# Fitting a minibinder to an archaeal winged helix protein

The starting design is a helical minibinder of 69 residues that rests its first two helices against an archaeal ArnR1-like winged helix-turn-helix domain-containing protein. All structures and outcomes described here are computed predictions, not laboratory measurements.

Target sequence: MVKKRSRWELIYDVLKVTYEEKNSKKTRIMQRAYLDWRNFQKYFELLIDKGFIAKCTSIPDNYEITEKGMKLLERLRKVDEIRIVGEMLG

Starting binder: SKPEELLDLLLYYLEEFDDEELDDEMYKVFAKYFDIFDKAEDGELSDKEIDEAMKDFDNFVKDYKKKHQ

Folding the sequences together gives this model.
Amino acid sequence: MVKKRSRWELIYDVLKVTYEEKNSKKTRIMQRAYLDWRNFQKYFELLIDKGFIAKCTSIPDNYEITEKGMKLLERLRKVDEIRIVGEMLG
Amino acid sequence: SKPEELLDLLLYYLEEFDDEELDDEMYKVFAKYFDIFDKAEDGELSDKEIDEAMKDFDNFVKDYKKKHQ
């Protein structure tokens, strides 16, 4: 009964894990998001490029969610809630 | 790639809306087009179908924002 995550749920999970860790290394975020390297690298770099995740200035090789990222995380959570209701009704 | 272009559009608009502009209707539209992105990434849509979806989405958002000015 394990459902395959949709592609955008992977993006949501990377953001969520990055938020929960406060700051963390890339490999730890990947591990907690349960992603293989290829999918993780694609979405993680996209989130950095668009400014949703940033390198920590005070902690080497650590990453943290940005204010932009927090806004995206909350809005993706709402999209996910609507999707879950749609699956029940559809 | 076309699926990445659709994702870029989705994330751009999801960031660009003010909180007051977003209601349940607009979140349902985002959910619809994220589902279309999933299909595009899985190779289930042609480039033409993805282009049509992006155009439809862009037009809907622009009309939606005019109603909320």

On the binder's first helix, L7 touches target I11 and L46, while L11 and L14 meet target L72. The following loop runs past target R75. On the second helix, binder Y27 lies against target R75, K78 and V79, and binder F34 against target W8, L76 and V79. Around these contacts, acidic binder side chains pair with target lysines and arginines.

Each candidate is compared with the reference, meaning the best design so far. Mutations always belong to the binder.

## 1. L7W, Y27W and D38S

Predicted binding by the L7W, Y27W, D38S candidate trails that of the starting design. Binder W7 reaches target R7 and W8 but leaves L46, and binder W27 adds target I82. The serine hydrogen-bonds to target S6 and W8. These new contacts do not explain the loss, and the starting design remains the reference.

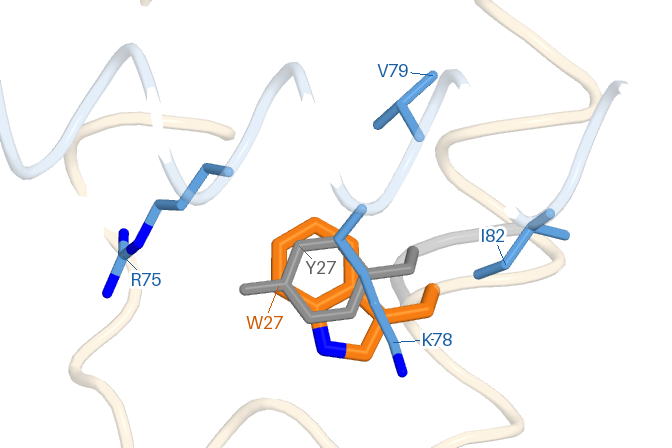
Y27W beside target R75, K78, V79 and I82, with the old side chain gray, the new one orange and target residues blue. Here and below, any dashes link polar atoms that lie close in one sampled model; some don't hold up in repeat predictions, and the text doesn't count them.

## 2. L7F, D19E and F37S

Introduced into the reference, L7F, D19E and F37S produce a predicted gain in binding. Binder F7 keeps target I11 and trades L46 for R7 and W8. Position 19 loses its salt bridge to target R75, and position 37 stops leaning on target R7.

Phenylalanine may suit the flat faces of arginine and tryptophan, although binder W7 reaches the same residues in candidate 1, and no mutation is isolated here. All three carry forward.

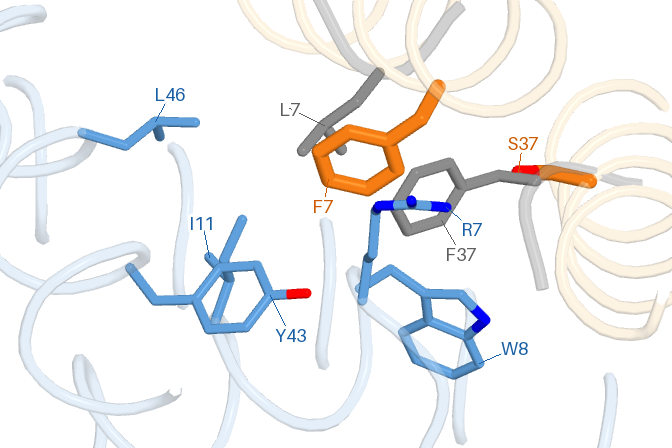
L7F and F37S with target R7, W8, I11, Y43 and L46.

## 3. F30W, A31Q and D35W

In the modelled complex, the F30W, A31Q, D35W candidate binds less favorably than the reference. Binder W30 settles against target V79, and binder Q31 hydrogen-bonds to that residue's backbone. The tryptophan at 35 gives up a salt bridge to target R83 and finds no lasting partner. Added bulk may crowd this helix, and the mutations are dropped.

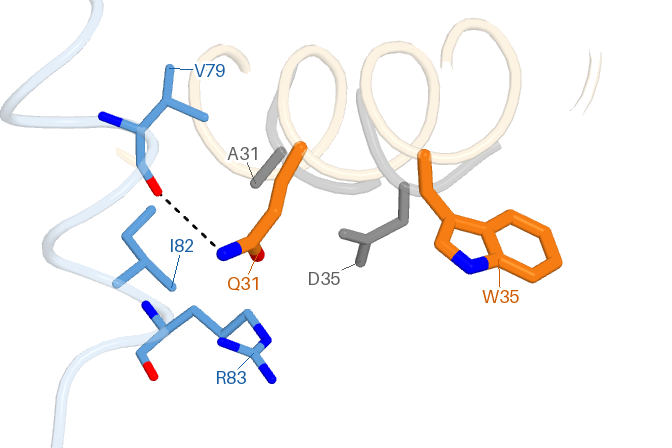
A31Q and D35W near target V79, I82 and R83.

## 4. E15G and Y64K

For E15G with Y64K, the prediction is reduced binding. Glycine removes the side chain that lies against target F52 and K68, while position 64 has no stable target contact in either form. Glycine's flexibility may loosen the first helix, or Y64K may disturb the binder's own fold. Neither is kept.

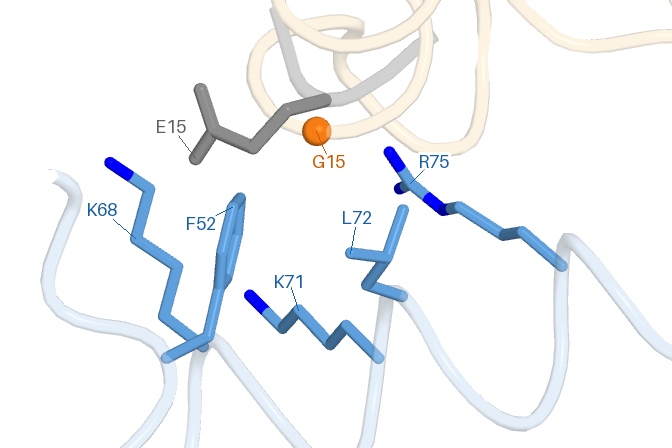
E15G with target F52, K68, K71, L72 and R75.

## 5. D38H and E41Q

Computed binding by the D38H, E41Q candidate resembles that of the reference, which stays in place. The mutations remove salt bridges to target R83 and R7. However, both new side chains touch target S6, and binder Q41 retains a hydrogen bond to the backbone of target R7. These charge pairs appear replaceable.

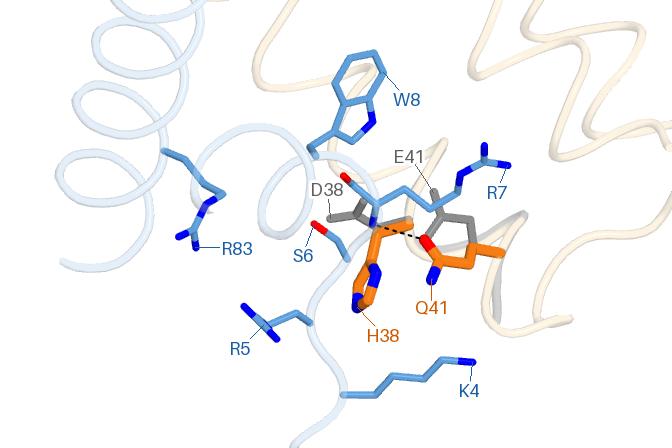
E41Q and D38H near target S6, R7, W8 and R83.

## 6. D18E, E19S and Y27K

Together, D18E, E19S and Y27K produce a predicted loss in binding. Binder E18 gains a salt bridge to target R75, and binder S19 a backbone hydrogen bond to target K78. Lysine at 27, though, loses the tyrosine's contact with target R75 and V79. A positive charge plausibly fits poorly beside these basic residues. The reference stands.

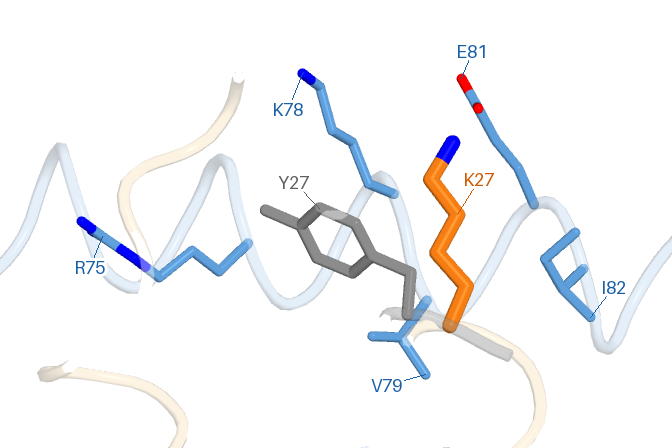
Y27K beside target R75, K78, V79, E81 and I82.

## 7. D18P and F34V

The D18P, F34V candidate is modelled to bind more favorably than the reference. The smaller valine keeps target W8 and V79 and adds R83. The first helix also resettles: binder F7 gains target L46, binder L11 gains target F52, and binder L14 shifts its packing from target R75 and L76 to W8.

Proline, like the aspartate before it, only grazes target R75. It may stiffen the loop, while valine may make room around target W8. Their contributions cannot be separated, and both enter the reference.

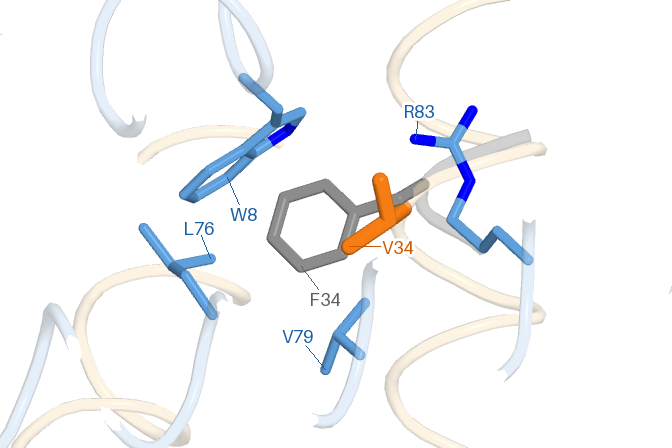
F34V among target W8, L76, V79 and R83.

## 8. E4K, D35S and D38N

With E4K, D35S and D38N, the prediction is essentially unchanged binding. Position 4 loses its salt bridge to target R7, and positions 35 and 38 lose theirs to target R83. Binder S35 still touches that arginine, and binder N38 keeps a hydrogen bond to target S6. Again, some charge pairs look dispensable. The reference is retained.

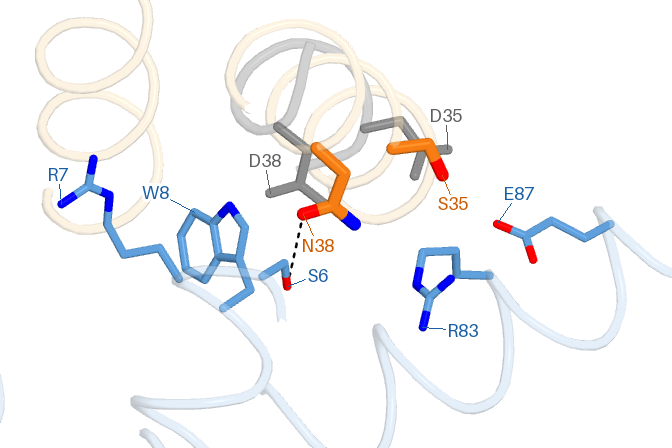
D38N and D35S with target S6, R7, W8, R83 and E87.

## 9. F7D and L10Y

Predicted binding by the F7D, L10Y candidate falls far behind that of the reference. Aspartate forms a salt bridge with target R7 but abandons I11 and L46, while position 10 touches target W8 as before. The likely cost is replacing a ring with a charge in a largely hydrophobic patch, where shedding water is expensive. Both mutations are discarded.

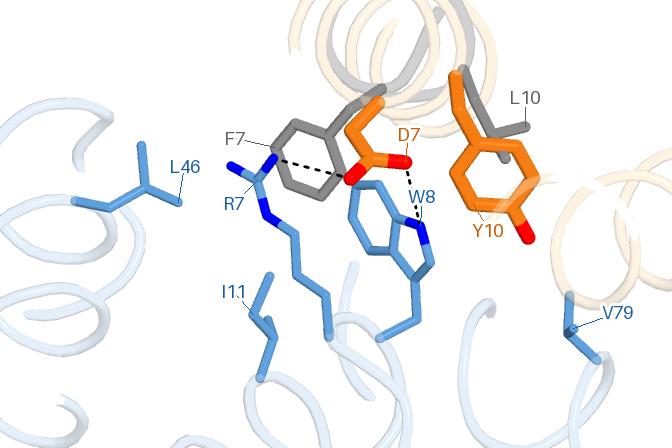
F7D and L10Y with target R7, W8, I11, L46 and V79.

## 10. Y27D and D35Y

Placed in the reference, Y27D and D35Y produce a computed loss in binding. Binder D27 keeps target K78 but no longer reaches R75, and binder Y35 forfeits the salt bridge to target R83. Complementary charge at 27 may be a poor substitute for a broad ring, though D35Y could share the blame. Neither carries forward.

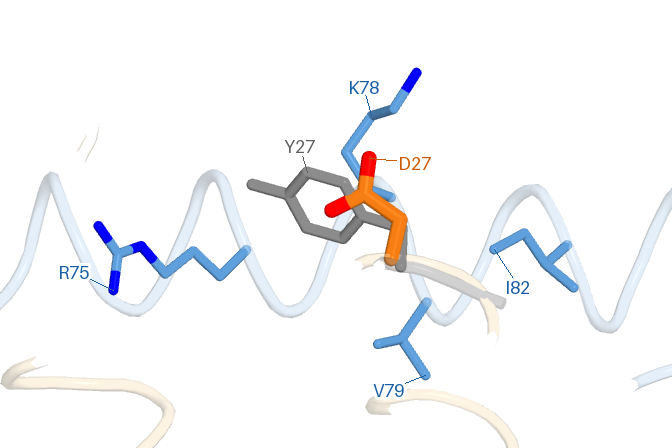
Y27D near target R75, K78, V79 and I82.

## 11. L11A, F17M and E19L

In the modelled complex, the L11A, F17M, E19L candidate binds far less favorably than the reference. Leucine at 11 spans target W8, K50, F52 and L72, whereas alanine merely brushes W8. Binder M17 preserves the backbone hydrogen bond to target R75, but binder L19 loses a salt bridge there. A hydrophobic gap at 11 is the likeliest cause, and the reference holds.

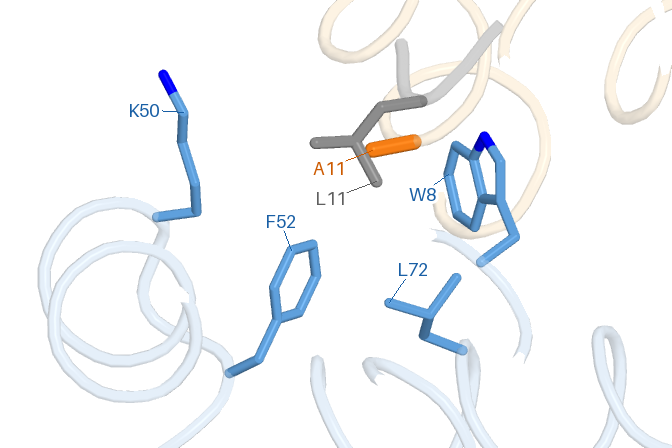
L11A among target W8, K50, F52 and L72.

## 12. F7N, E15A and V34L

For F7N, E15A and V34L, the predicted result is weaker binding. Binder N7 loses target I11 and L46, and binder A15 loses target K68 while keeping F52. Leucine at 34, despite being larger, retains target W8 but not V79 or R83. Thinner hydrophobic coverage could account for the decline. The reference is unchanged.

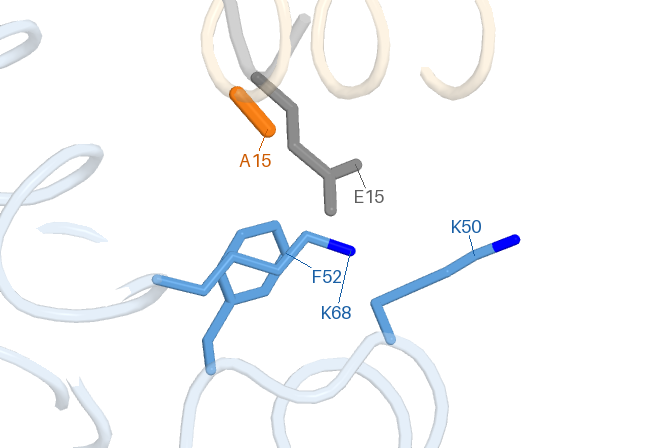
E15A beside target K50, F52 and K68.

## 13. E15A and E16N

Expected binding by the E15A, E16N candidate is about level with that of the reference, which stays. Alanine again keeps target F52 and drops the salt bridge to K68, while position 16 remains at the fringe of target R75. This points toward F7N or V34L as the trouble in candidate 12. It also suggests that losing target K68 is not enough to explain candidate 4.

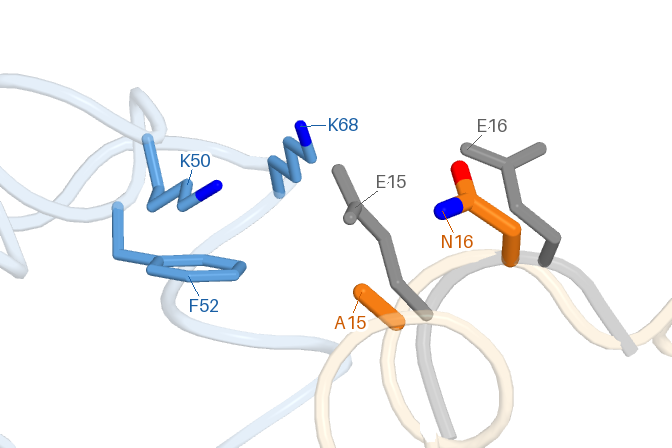
E15A and E16N with target K50, F52 and K68.

## 14. F7D and S37Y

Introducing F7D and S37Y produces a large predicted loss in binding. Binder D7 pairs with target R7 but leaves W8, I11 and L46. Tyrosine at 37 replaces a hydrogen bond to target W8 with packing against R7 and W8. Since F7D accompanies a steep drop with two different partners, it is the main suspect. Neither mutation is kept.

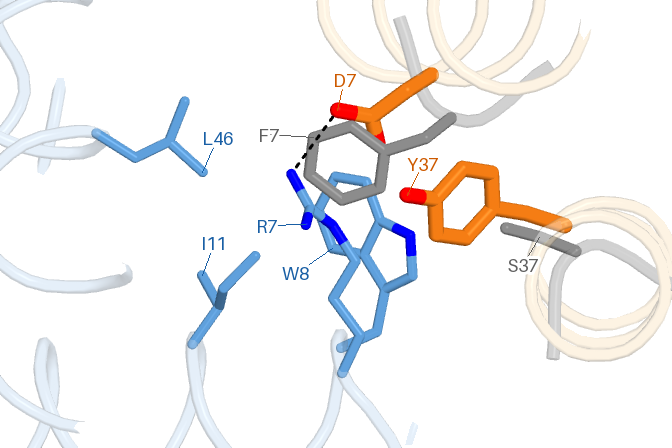
F7D and S37Y near target R7, W8, I11 and L46.

## 15. F7E, F17W and D38E

The F7E, F17W, D38E candidate is computed to bind less favorably than the reference. Binder W17 keeps the backbone hydrogen bond to target R75, and binder E38 preserves the contacts with target S6 and R83. Glutamate at 7 gains a salt bridge to target R7 but loses I11 and L46, again suggesting that this position needs nonpolar surface. The reference stands.

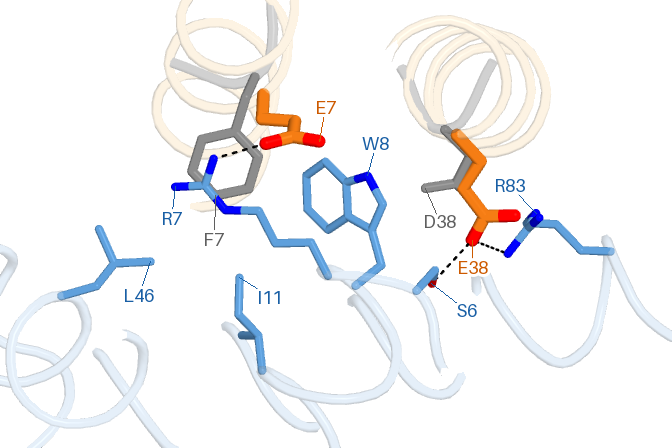
F7E and D38E with target S6, R7, W8, I11, L46 and R83.

## 16. F17R, A31E and V34A

With F17R, A31E and V34A, the prediction is reduced binding. The backbone hydrogen bond from 17 survives, and binder E31 adds target V79. Alanine at 34 loses target V79 and R83, and binder D35 and D38 lose their salt bridges to that arginine. Alanine may be too small here, though either new charge could also matter. The mutations are dropped.

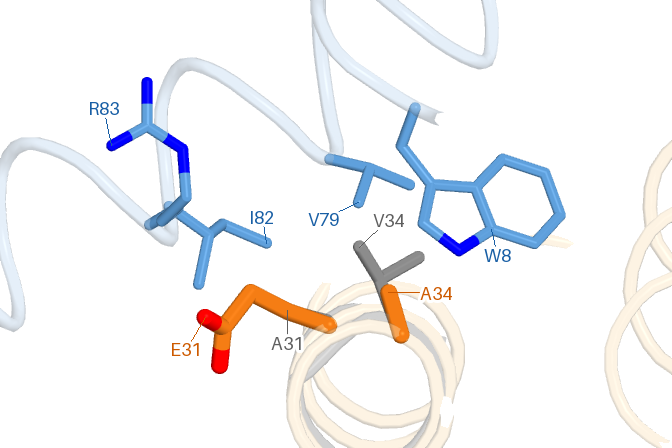
A31E and V34A beside target W8, V79, I82 and R83.

## 17. E4Y, Y27R and A31Y

Predicted binding by the E4Y, Y27R, A31Y candidate trails far behind that of the reference. Binder Y4 exchanges a salt bridge to target R7 for contact with L46. Binder R27 leaves target R75 and K78 for I82, which position 31 no longer touches. The binder sits differently, perhaps pushed by charge repulsion at 27 and bulk at 31. None of these mutations is kept.

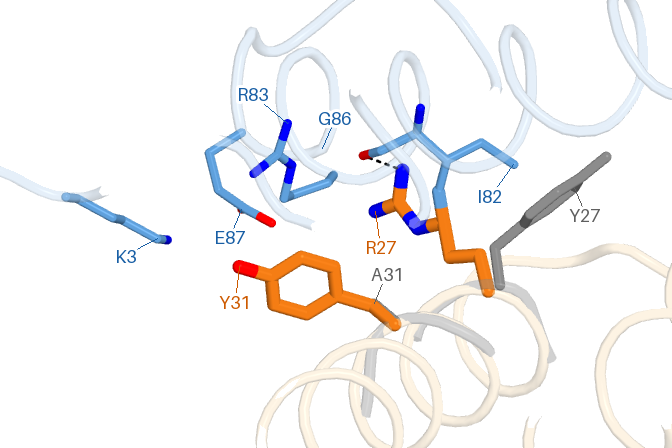
Y27R and A31Y, with the old binder laid onto the new pose, near target K3, I82, R83, G86 and E87.

## What this target wants from a binder

The best design overall is candidate 7, which carries L7F, D18P, D19E, F34V and F37S and is predicted to bind better than the starting design.

Final binder: SKPEELFDLLLYYLEEFPEEELDDEMYKVFAKYVDISDKAEDGELSDKEIDEAMKDFDNFVKDYKKKHQ

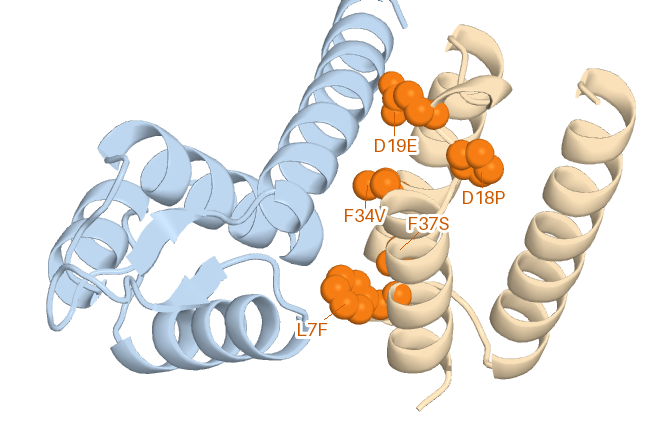
The whole final complex, with the target pale blue, the binder pale orange and side chains that differ from the start as orange spheres.

The predictions favor a hydrophobic center around target W8, although every candidate combines mutations, so each position's role is an inference. On the binder's first helix, that means phenylalanine at 7, reaching target I11 and L46, and leucine at 11, extending to target F52 and L72. On the second, they favor valine at 34 against target V79, a small alanine at 31, and tyrosine at 27 along target R75 and K78.

The surrounding salt bridges look more negotiable. Binder positions 4, 35, 38 and 41 accept certain other polar side chains, and 15 accepts alanine, with little predicted change. The choices to avoid are polar or acidic residues at 7, alanine at 11, glycine at 15, either charge at 27, and bulky residues at 31 or 35. In these models, a new salt bridge does not appear to repay the loss of a well-fitted hydrophobic side chain.